# Fitting a nanobody to a DUF5348 protein

How does a binder grip a surface where tyrosine rings, exposed backbone and charges of both signs lie close together? Each polar group it covers gives up water and needs a partner in return. That is the problem this site poses on a DUF5348 domain-containing protein from Eubacteriales.

Target: MVKKKGVLCYDRESGRYDIYFGNGSYYGGLHCGDCFDVEMDGDWVPVRIEMNDDWYLVGVPKVRLDGLTVRADWYE

Starting nanobody: DVQLVESGGGLVQPGGSLRLSCAASGFTSDDYLMGWFRQAPGKEREFIGAIIWLVGIAFYAVSEKGRFTISRDNSKNTLYLQMNSLRPEDTAVYYCAARDLSDLDNKDYDYWGQGTLVTVSS

Predicted complex (target, then binder):
């Protein structure tokens, strides 16, 4: 298990954010309560994703989620 | 370096449809996030959505109401934005942009087209 970098993207069809890890690889859809790190000003900040009318991150100030650089635990 | 040229903008009546194109060249890798943005007069630039070039799967701003569809033609290195049910508030300059995903430490769209104007008016 390693922390894998990716980009936070909204999948309109599922209604969920997902992480694209590059090279055709995806996390597979994020669920409420999922935890990962967001890169903020060169630092990794732990967050938890939640949904209440809109998706948001607990652990950082309000921010646009689309395109954020993240890292999550992932099996290779 | 990546160069991007938008086309297809113009005047369209409310309720109409328009397809924008973005011709791309100069890719140095195959893993790009190709995005569409727009900027209305006096407003900040707004993200519409993007396509992951390698796999051809599009993602959209969560605020997008489903009137816009992003696609690509892999053989022509061309990105498309299909806009339906257009309204006057869609009037803006539309930009395509590219973000190189082979370097995930770079969080920016570094390559931008010059934009194409879409005016929705009677």
């Amino acid at each position: 298990m390693v922390k894998k970098k990716g980009v936070l993207c909204y999948d309109r069809e599922s209604g969920r954010y997902d992480i694209y890890f590059g090279n055709g690889s995806y996390y597979g859809g994020l669920h409420c309560g999922d935890c990962f790190d967001v890169e903020m000003d060169g630092d990794w900040v732990p967050v938890r994703i939640e949904m209440n009318d809109d998706w948001y991150l607990v652990g950082v100030p309000k921010v646009r989620l689309d395109g954020l650089t993240v890292r999550a635990d992932w099996y290779e | 370096d990546v160069q991007l040229v938008e086309s297809g903008g113009g005047l369209v009546q409310p309720g109409g449809s328009l397809r924008l194109s973005c011709a791309a060249s100069g890719f140095t890798s195959d893993d790009y996030l190709m995005g569409w943005f727009r900027q209305a007069p006096g407003k900040e630039r707004e993200f519409i959505g993007a396509i992951i070039w390698l796999v051809g799967i599009a993602f959209y701003a969560v605020s997008e109401k489903g009137r816009f569809t992003i696609s690509r033609d892999n053989s022509k290195n061309t990105l498309y934005l299909q806009m339906n049910s257009l309204r006057p508030e869609d009037t803006a300059v539309y930009y395509c942009a590219a973000r190189d995903l082979s370097d995930l430490d770079n969080k920016d769209y570094d390559y931008w087209g010059q934009g194409t104007l879409v005016t929705v008016s009677s």

All structures and effects on binding here are a prediction model's presumably reasonable guesses, not measurements. Numbering runs sequentially along each chain, without an antibody scheme. Each candidate edits the working design, the best nanobody so far.

## Arg99Met

In the binder's CDR3 loop, Arg99 hydrogen-bonds to the target's Thr69 and Gly67 backbone. What does uncharged methionine do here?

Result: A large predicted loss. No reliable pose emerges, possibly because methionine's side chain cannot donate those bonds.

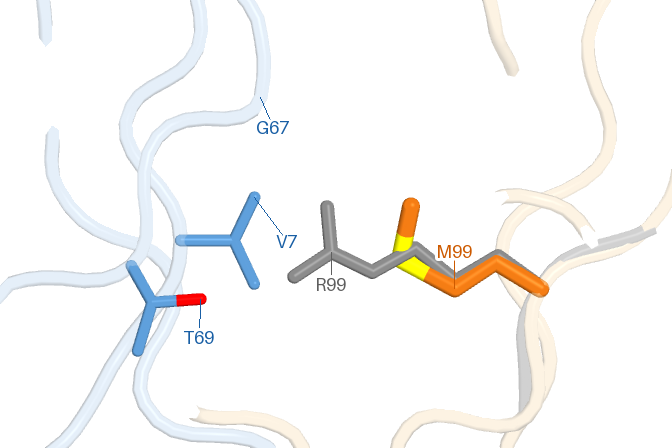
Arg99Met overlaid on the earlier pose, with the old side chain gray, the new orange, and target Val7, Gly67 and Thr69 blue. The close-ups each come from a single predicted structure, whose polar contacts are dashed; a bond that most other predictions lack is treated as absent in the text.

## Leu101Tyr

CDR3's Leu101 rests against target Tyr20. How does an aromatic replacement fare?

Result: The modelled interface deteriorates. The pose is uncertain, so crowding by the larger ring is only a guess.

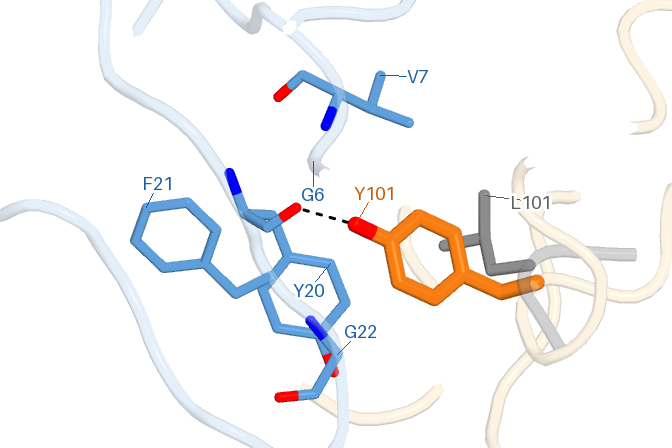
Leu101Tyr near target Val7, Tyr20 and Phe21.

## Val55Met

Val55, in CDR2, touches target Tyr26. What happens with longer, flexible methionine?

Result: The edit is predicted to be harmless, but offers no gain and is not kept. Met55 meets target Gly24 instead, apparently an even trade, while binder Lys107 gains a salt bridge to target Glu39.

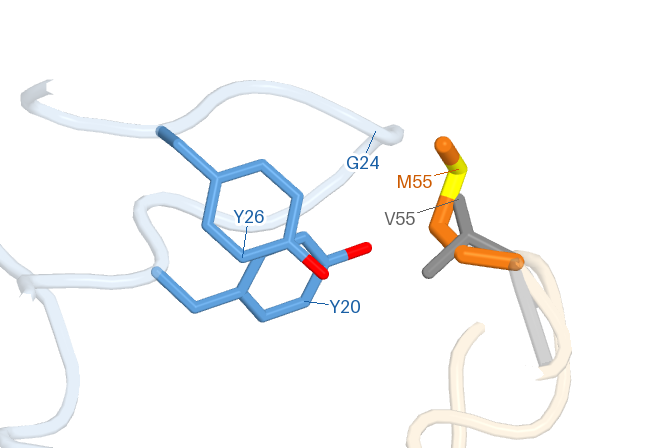
Val55Met beside target Tyr20, Gly24 and Tyr26.

## Lys107Glu

CDR3's Lys107 lies against target Thr69. What follows from reversing its charge?

Result: A predicted gain, and Glu107 joins the working design. It hydrogen-bonds to the side chain and backbone of target Thr69 and contacts neighboring Leu68. These bonds probably outweigh repulsion from nearby target Glu39.

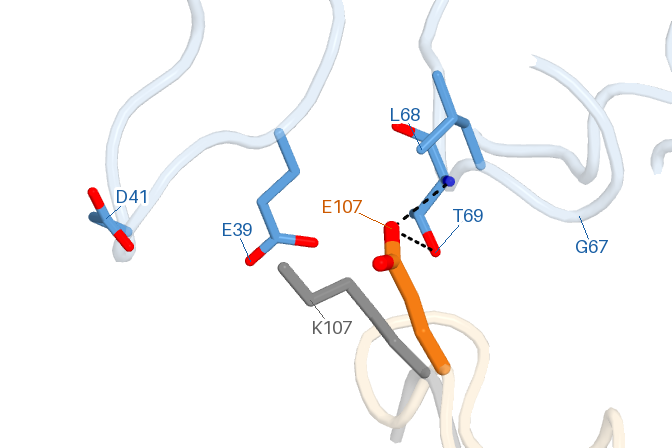
Lys107Glu among target Glu39, Leu68 and Thr69.

## Leu104Asn

Leu104, in CDR3, leans on target Lys5, and its backbone hydrogen-bonds to target Thr69. How does polar asparagine compare?

Result: This candidate is predicted to bind far more weakly. Asn104's backbone bonds to target Lys5 instead, and binder Glu107 loses its hold on target Leu68 and the Thr69 backbone. Leucine may position the whole loop.

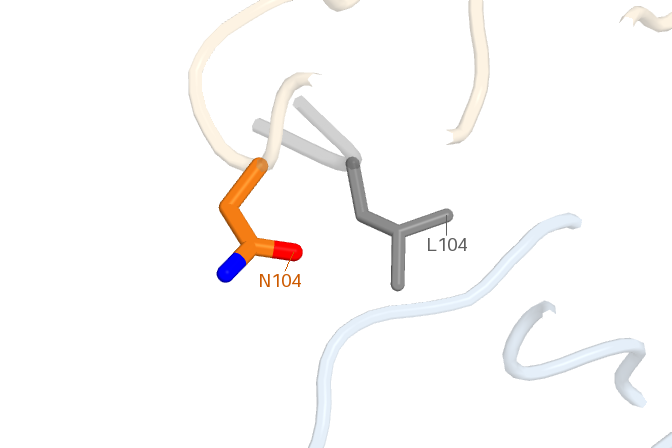
Leu104Asn, with the earlier binder overlaid on the new pose.

## Asp31Asn

CDR1's Asp31 nestles against target Tyr20, hydrogen-bonding to it and to the target's Asn23 backbone. What does its neutral counterpart do?

Result: The modelled interface deteriorates sharply, leaving no dependable pose. The shapes are similar, so this spot may need a charged hydrogen-bond acceptor.

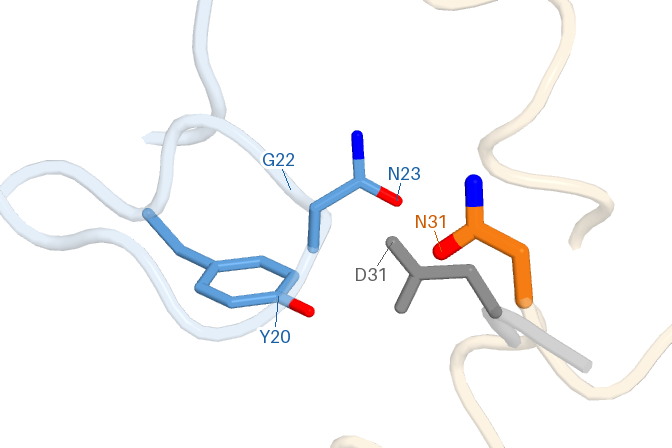
Asp31Asn near target Tyr20, Gly22 and Asn23.

## Val55Ile

In the working design, Val55 only grazes target Gly24 and Tyr26. What difference does isoleucine's extra carbon make?

Result: A predicted loss. Ile55 settles against target Gly24, while binder Glu107 loses target Leu68. The local contacts do not explain the outcome.

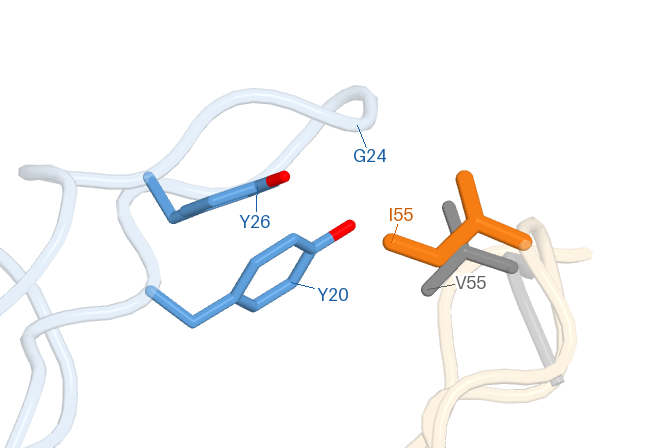
Val55Ile beside target Tyr20, Gly24 and Tyr26.

## Leu104Tyr

Leu104 meets both Lys5 and Thr69 of the target. How does tyrosine fare between them?

Result: The edit is predicted to be very harmful. Tyr104 hardly reaches target Lys5 and loses the backbone bond, while binder Asp31 and Ile57 lose packing against the target's tyrosines. The bulky ring may shift the entire nanobody.

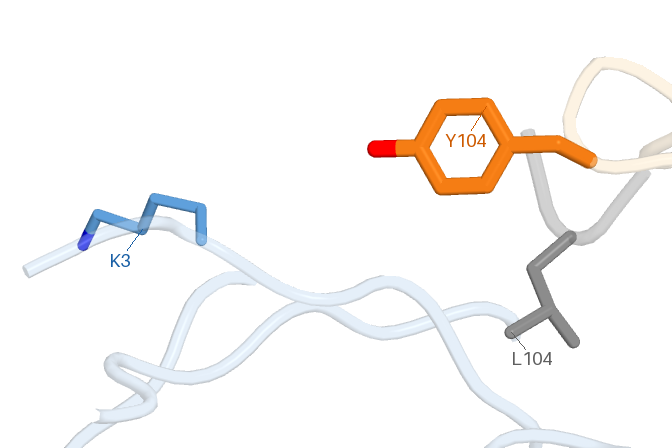
Leu104Tyr near target Lys3, with the earlier binder overlaid on the new pose.

## Phe59Trp

CDR2's Phe59 sits against target Cys9. What does a larger ring system do?

Result: The predicted loss is large. Trp59 still touches that cysteine, so the contacts offer no explanation, though the indole may fit awkwardly.

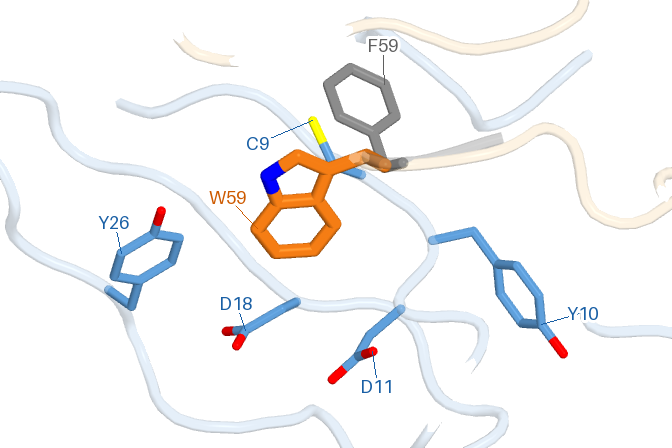
Phe59Trp near target Cys9, Tyr10, Asp11 and Tyr26.

## Ile57Lys

Ile57, in CDR2, makes a nonpolar contact with target Tyr26. What happens with a positive charge here?

Result: The modelled interface improves greatly, and Lys57 joins Glu107 in the working design. It keeps the tyrosine contact and forms a salt bridge with target Asp11, while binder Phe59 gains target Tyr10, Asp11 and Tyr26. Lysine likely suits both neighbors, offering its hydrocarbon stem to the ring and its charged tip to the acid.

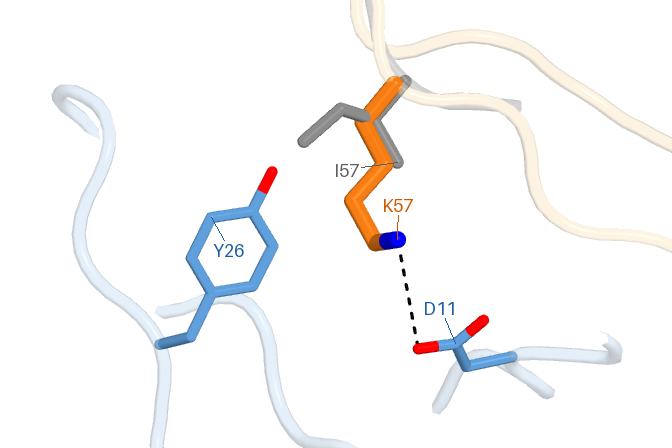
Ile57Lys beside target Asp11 and Tyr26.

## Asp105Arg

CDR3's Asp105 forms a salt bridge with target Lys5 but sits near like-charged target Glu39. How does the opposite charge fare?

Result: Weaker binding is predicted. Arg105 only brushes the lysine, and binder Glu107 loses a hydrogen bond to target Thr69. The bridge seems to matter more than the repulsion.

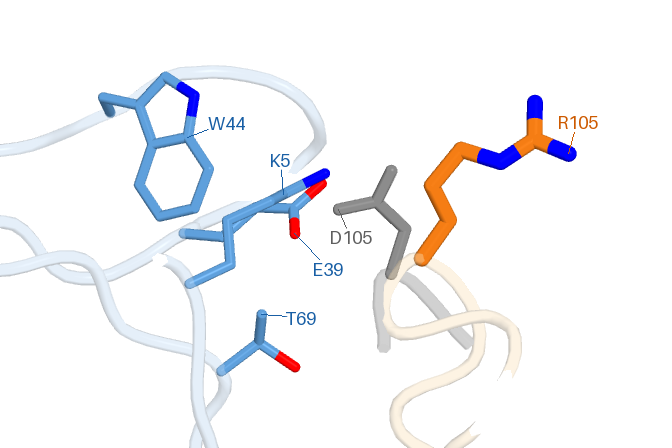
Asp105Arg among target Lys5, Glu39, Trp44 and Thr69.

## Arg99Glu

Arg99 now touches target Val7 while bonding to target Gly67 and Thr69. What does an acid do there?

Result: A large predicted loss. Glu99 finds no lasting partner, and framework bonds to target Tyr10 and Arg12 disappear. A carboxylate cannot replace arginine as a donor, which probably unsettles the wider pose.

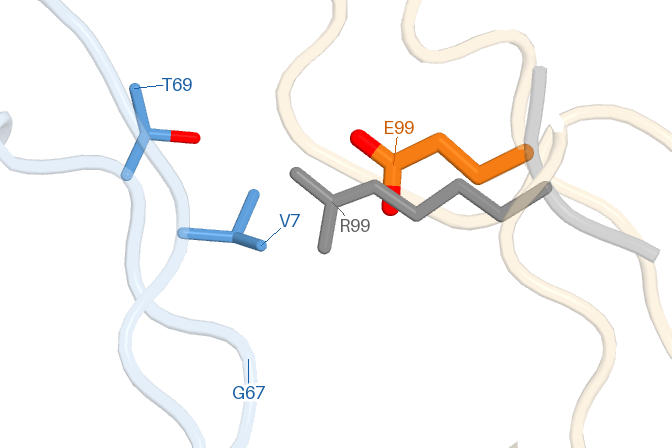
Arg99Glu near target Val7, Gly67 and Thr69.

## Leu104Asn alongside Lys57

Leu104 still contacts target Lys5 and Thr69. How does asparagine behave with binder Lys57 in place?

Result: The modelled interface deteriorates. The backbone bond again moves to target Lys5, and binder Asp105 loses its salt bridge, suggesting that the loop still relies on leucine.

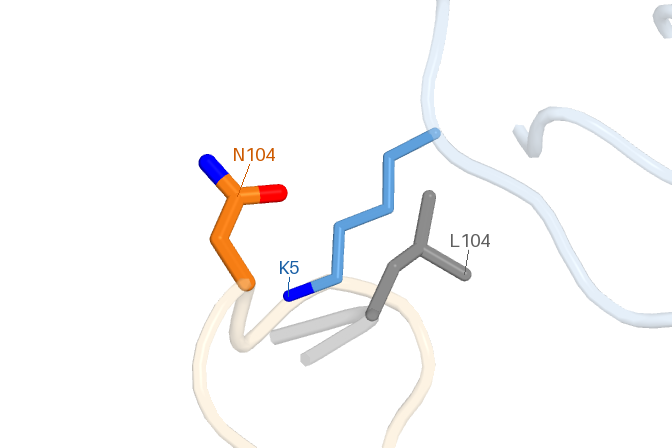
Leu104Asn near target Lys5, with the earlier binder overlaid on the new pose.

## Leu54Val

CDR2's Leu54 rests on target Asn23. How does smaller valine compare?

Result: The edit is predicted to be harmful. Val54 loses that contact and only skims target Tyr20, presumably for lack of reach.

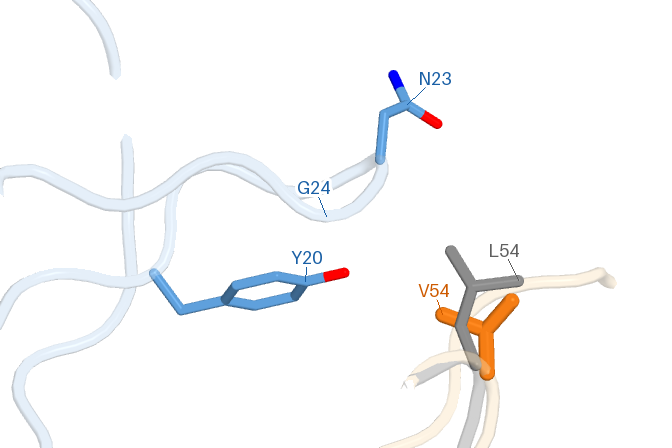
Leu54Val beside target Tyr20, Asn23 and Gly24.

## Arg99Leu

Arg99 combines polar bonds to target Gly67 and Thr69 with packing against target Val7. What does nonpolar leucine offer?

Result: This candidate is predicted to bind much more weakly. Leu99 makes no stable contact, and framework bonds to target Tyr10 and Arg12 are lost. Binder Leu101 picks up target Val7, but packing apparently cannot replace the hydrogen bonds.

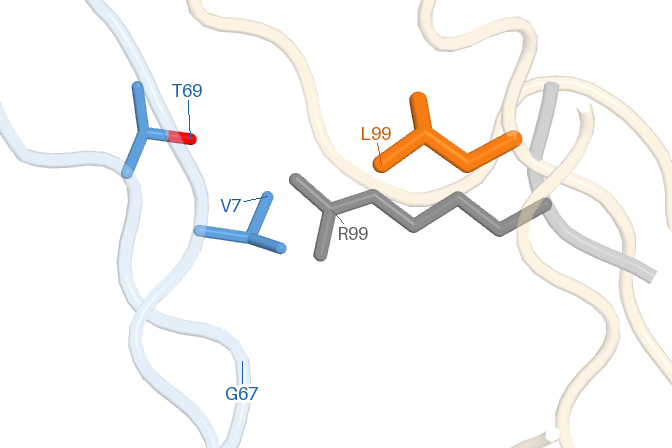
Arg99Leu near target Val7, Gly67 and Thr69.

## Leu33Asn

Leu33, in CDR1, lightly brushes target Val7. What happens when it turns polar?

Result: A predicted loss. Asn33 has no consistent target partner, and binder Arg99 loses target Val7. Leucine may support its neighbors more than its own slight contact suggests.

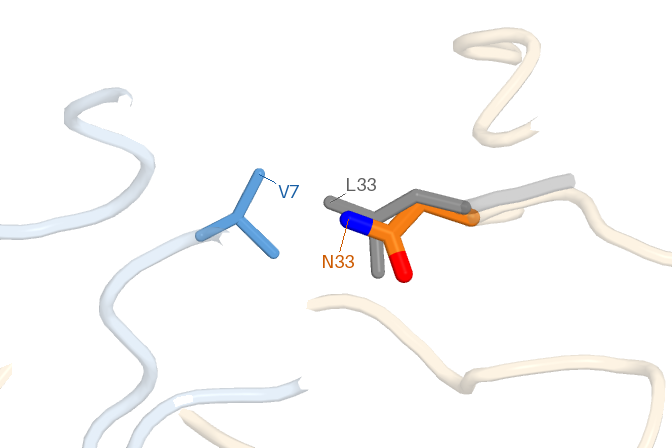
Leu33Asn beside target Val7.

## Arg99Lys

Arg99 spans target Val7, Gly67 and Thr69. How does lysine, with the same charge, fare?

Result: The modelled interface deteriorates badly. Lys99 keeps target Val7 and Thr69 but misses the Gly67 backbone, and binder Leu104 loses its backbone bond. Arginine's broad guanidinium group probably bridges partners that a single amine cannot.

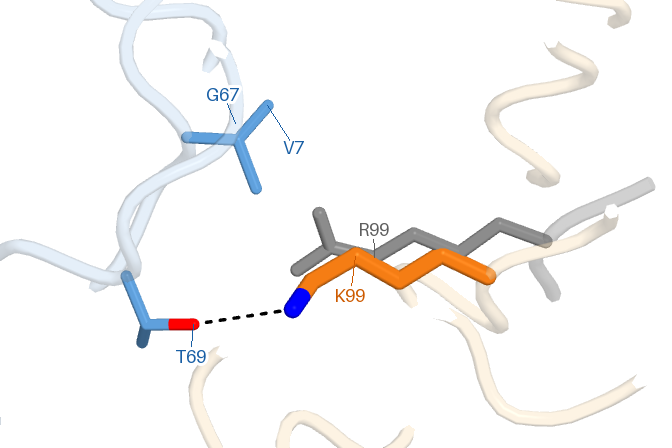
Arg99Lys near target Val7, Gly67 and Thr69.

## Leu104Glu

Leu104 lies against positively charged target Lys5, its backbone bonded to target Thr69. What does a negative side chain do?

Result: The edit is predicted to be harmful. Glu104 bonds to that lysine through its backbone without forming a salt bridge, and binder Asp105 loses its own. Nonpolar packing again seems the better fit.

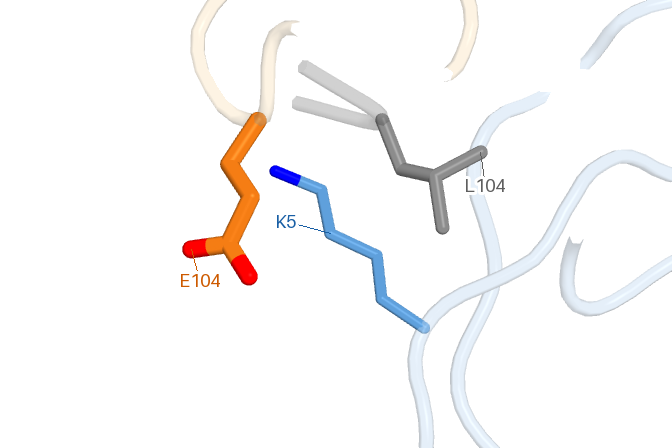
Leu104Glu near target Lys5, with the earlier binder overlaid on the new pose.

## The final design: Ile57Lys and Lys107Glu

The best design carries both retained edits. Its interface is modelled with confidence, and it is predicted to bind far more tightly than the starting nanobody.

Final sequence: DVQLVESGGGLVQPGGSLRLSCAASGFTSDDYLMGWFRQAPGKEREFIGAIIWLVGKAFYAVSEKGRFTISRDNSKNTLYLQMNSLRPEDTAVYYCAARDLSDLDNEDYDYWGQGTLVTVSS

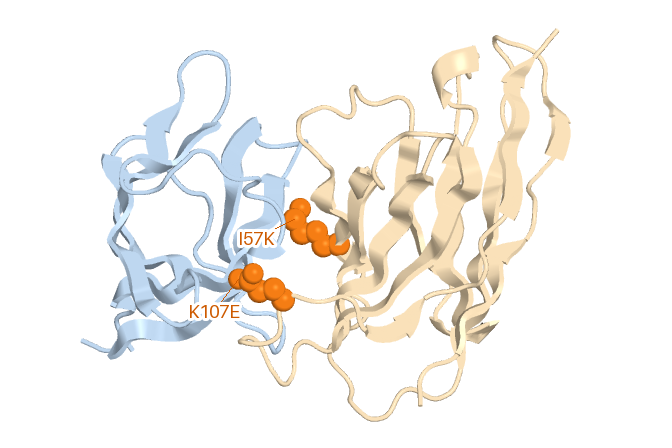
The final complex, with the target pale blue, the binder pale orange, and the Ile57Lys and Lys107Glu side chains as orange spheres.

## What this target wants

The predictions favor precisely placed polar groups. On the binder, that means arginine at 99 and glutamate at 107 to engage the target's Gly67 to Thr69 stretch, aspartate at 31 for target Tyr20 and Asn23, and aspartate at 105 for target Lys5. Lysine at 57 serves both target Tyr26 and Asp11.

Around these, they favor keeping the binder's leucines at 33, 54, 101 and 104 and its phenylalanine at 59. Position 55 tolerates methionine better than isoleucine. They disfavor added aromatic bulk at 59, 101 and 104, polar replacements at 33 and 104, and even conservative-looking edits at 31, 54 and 99.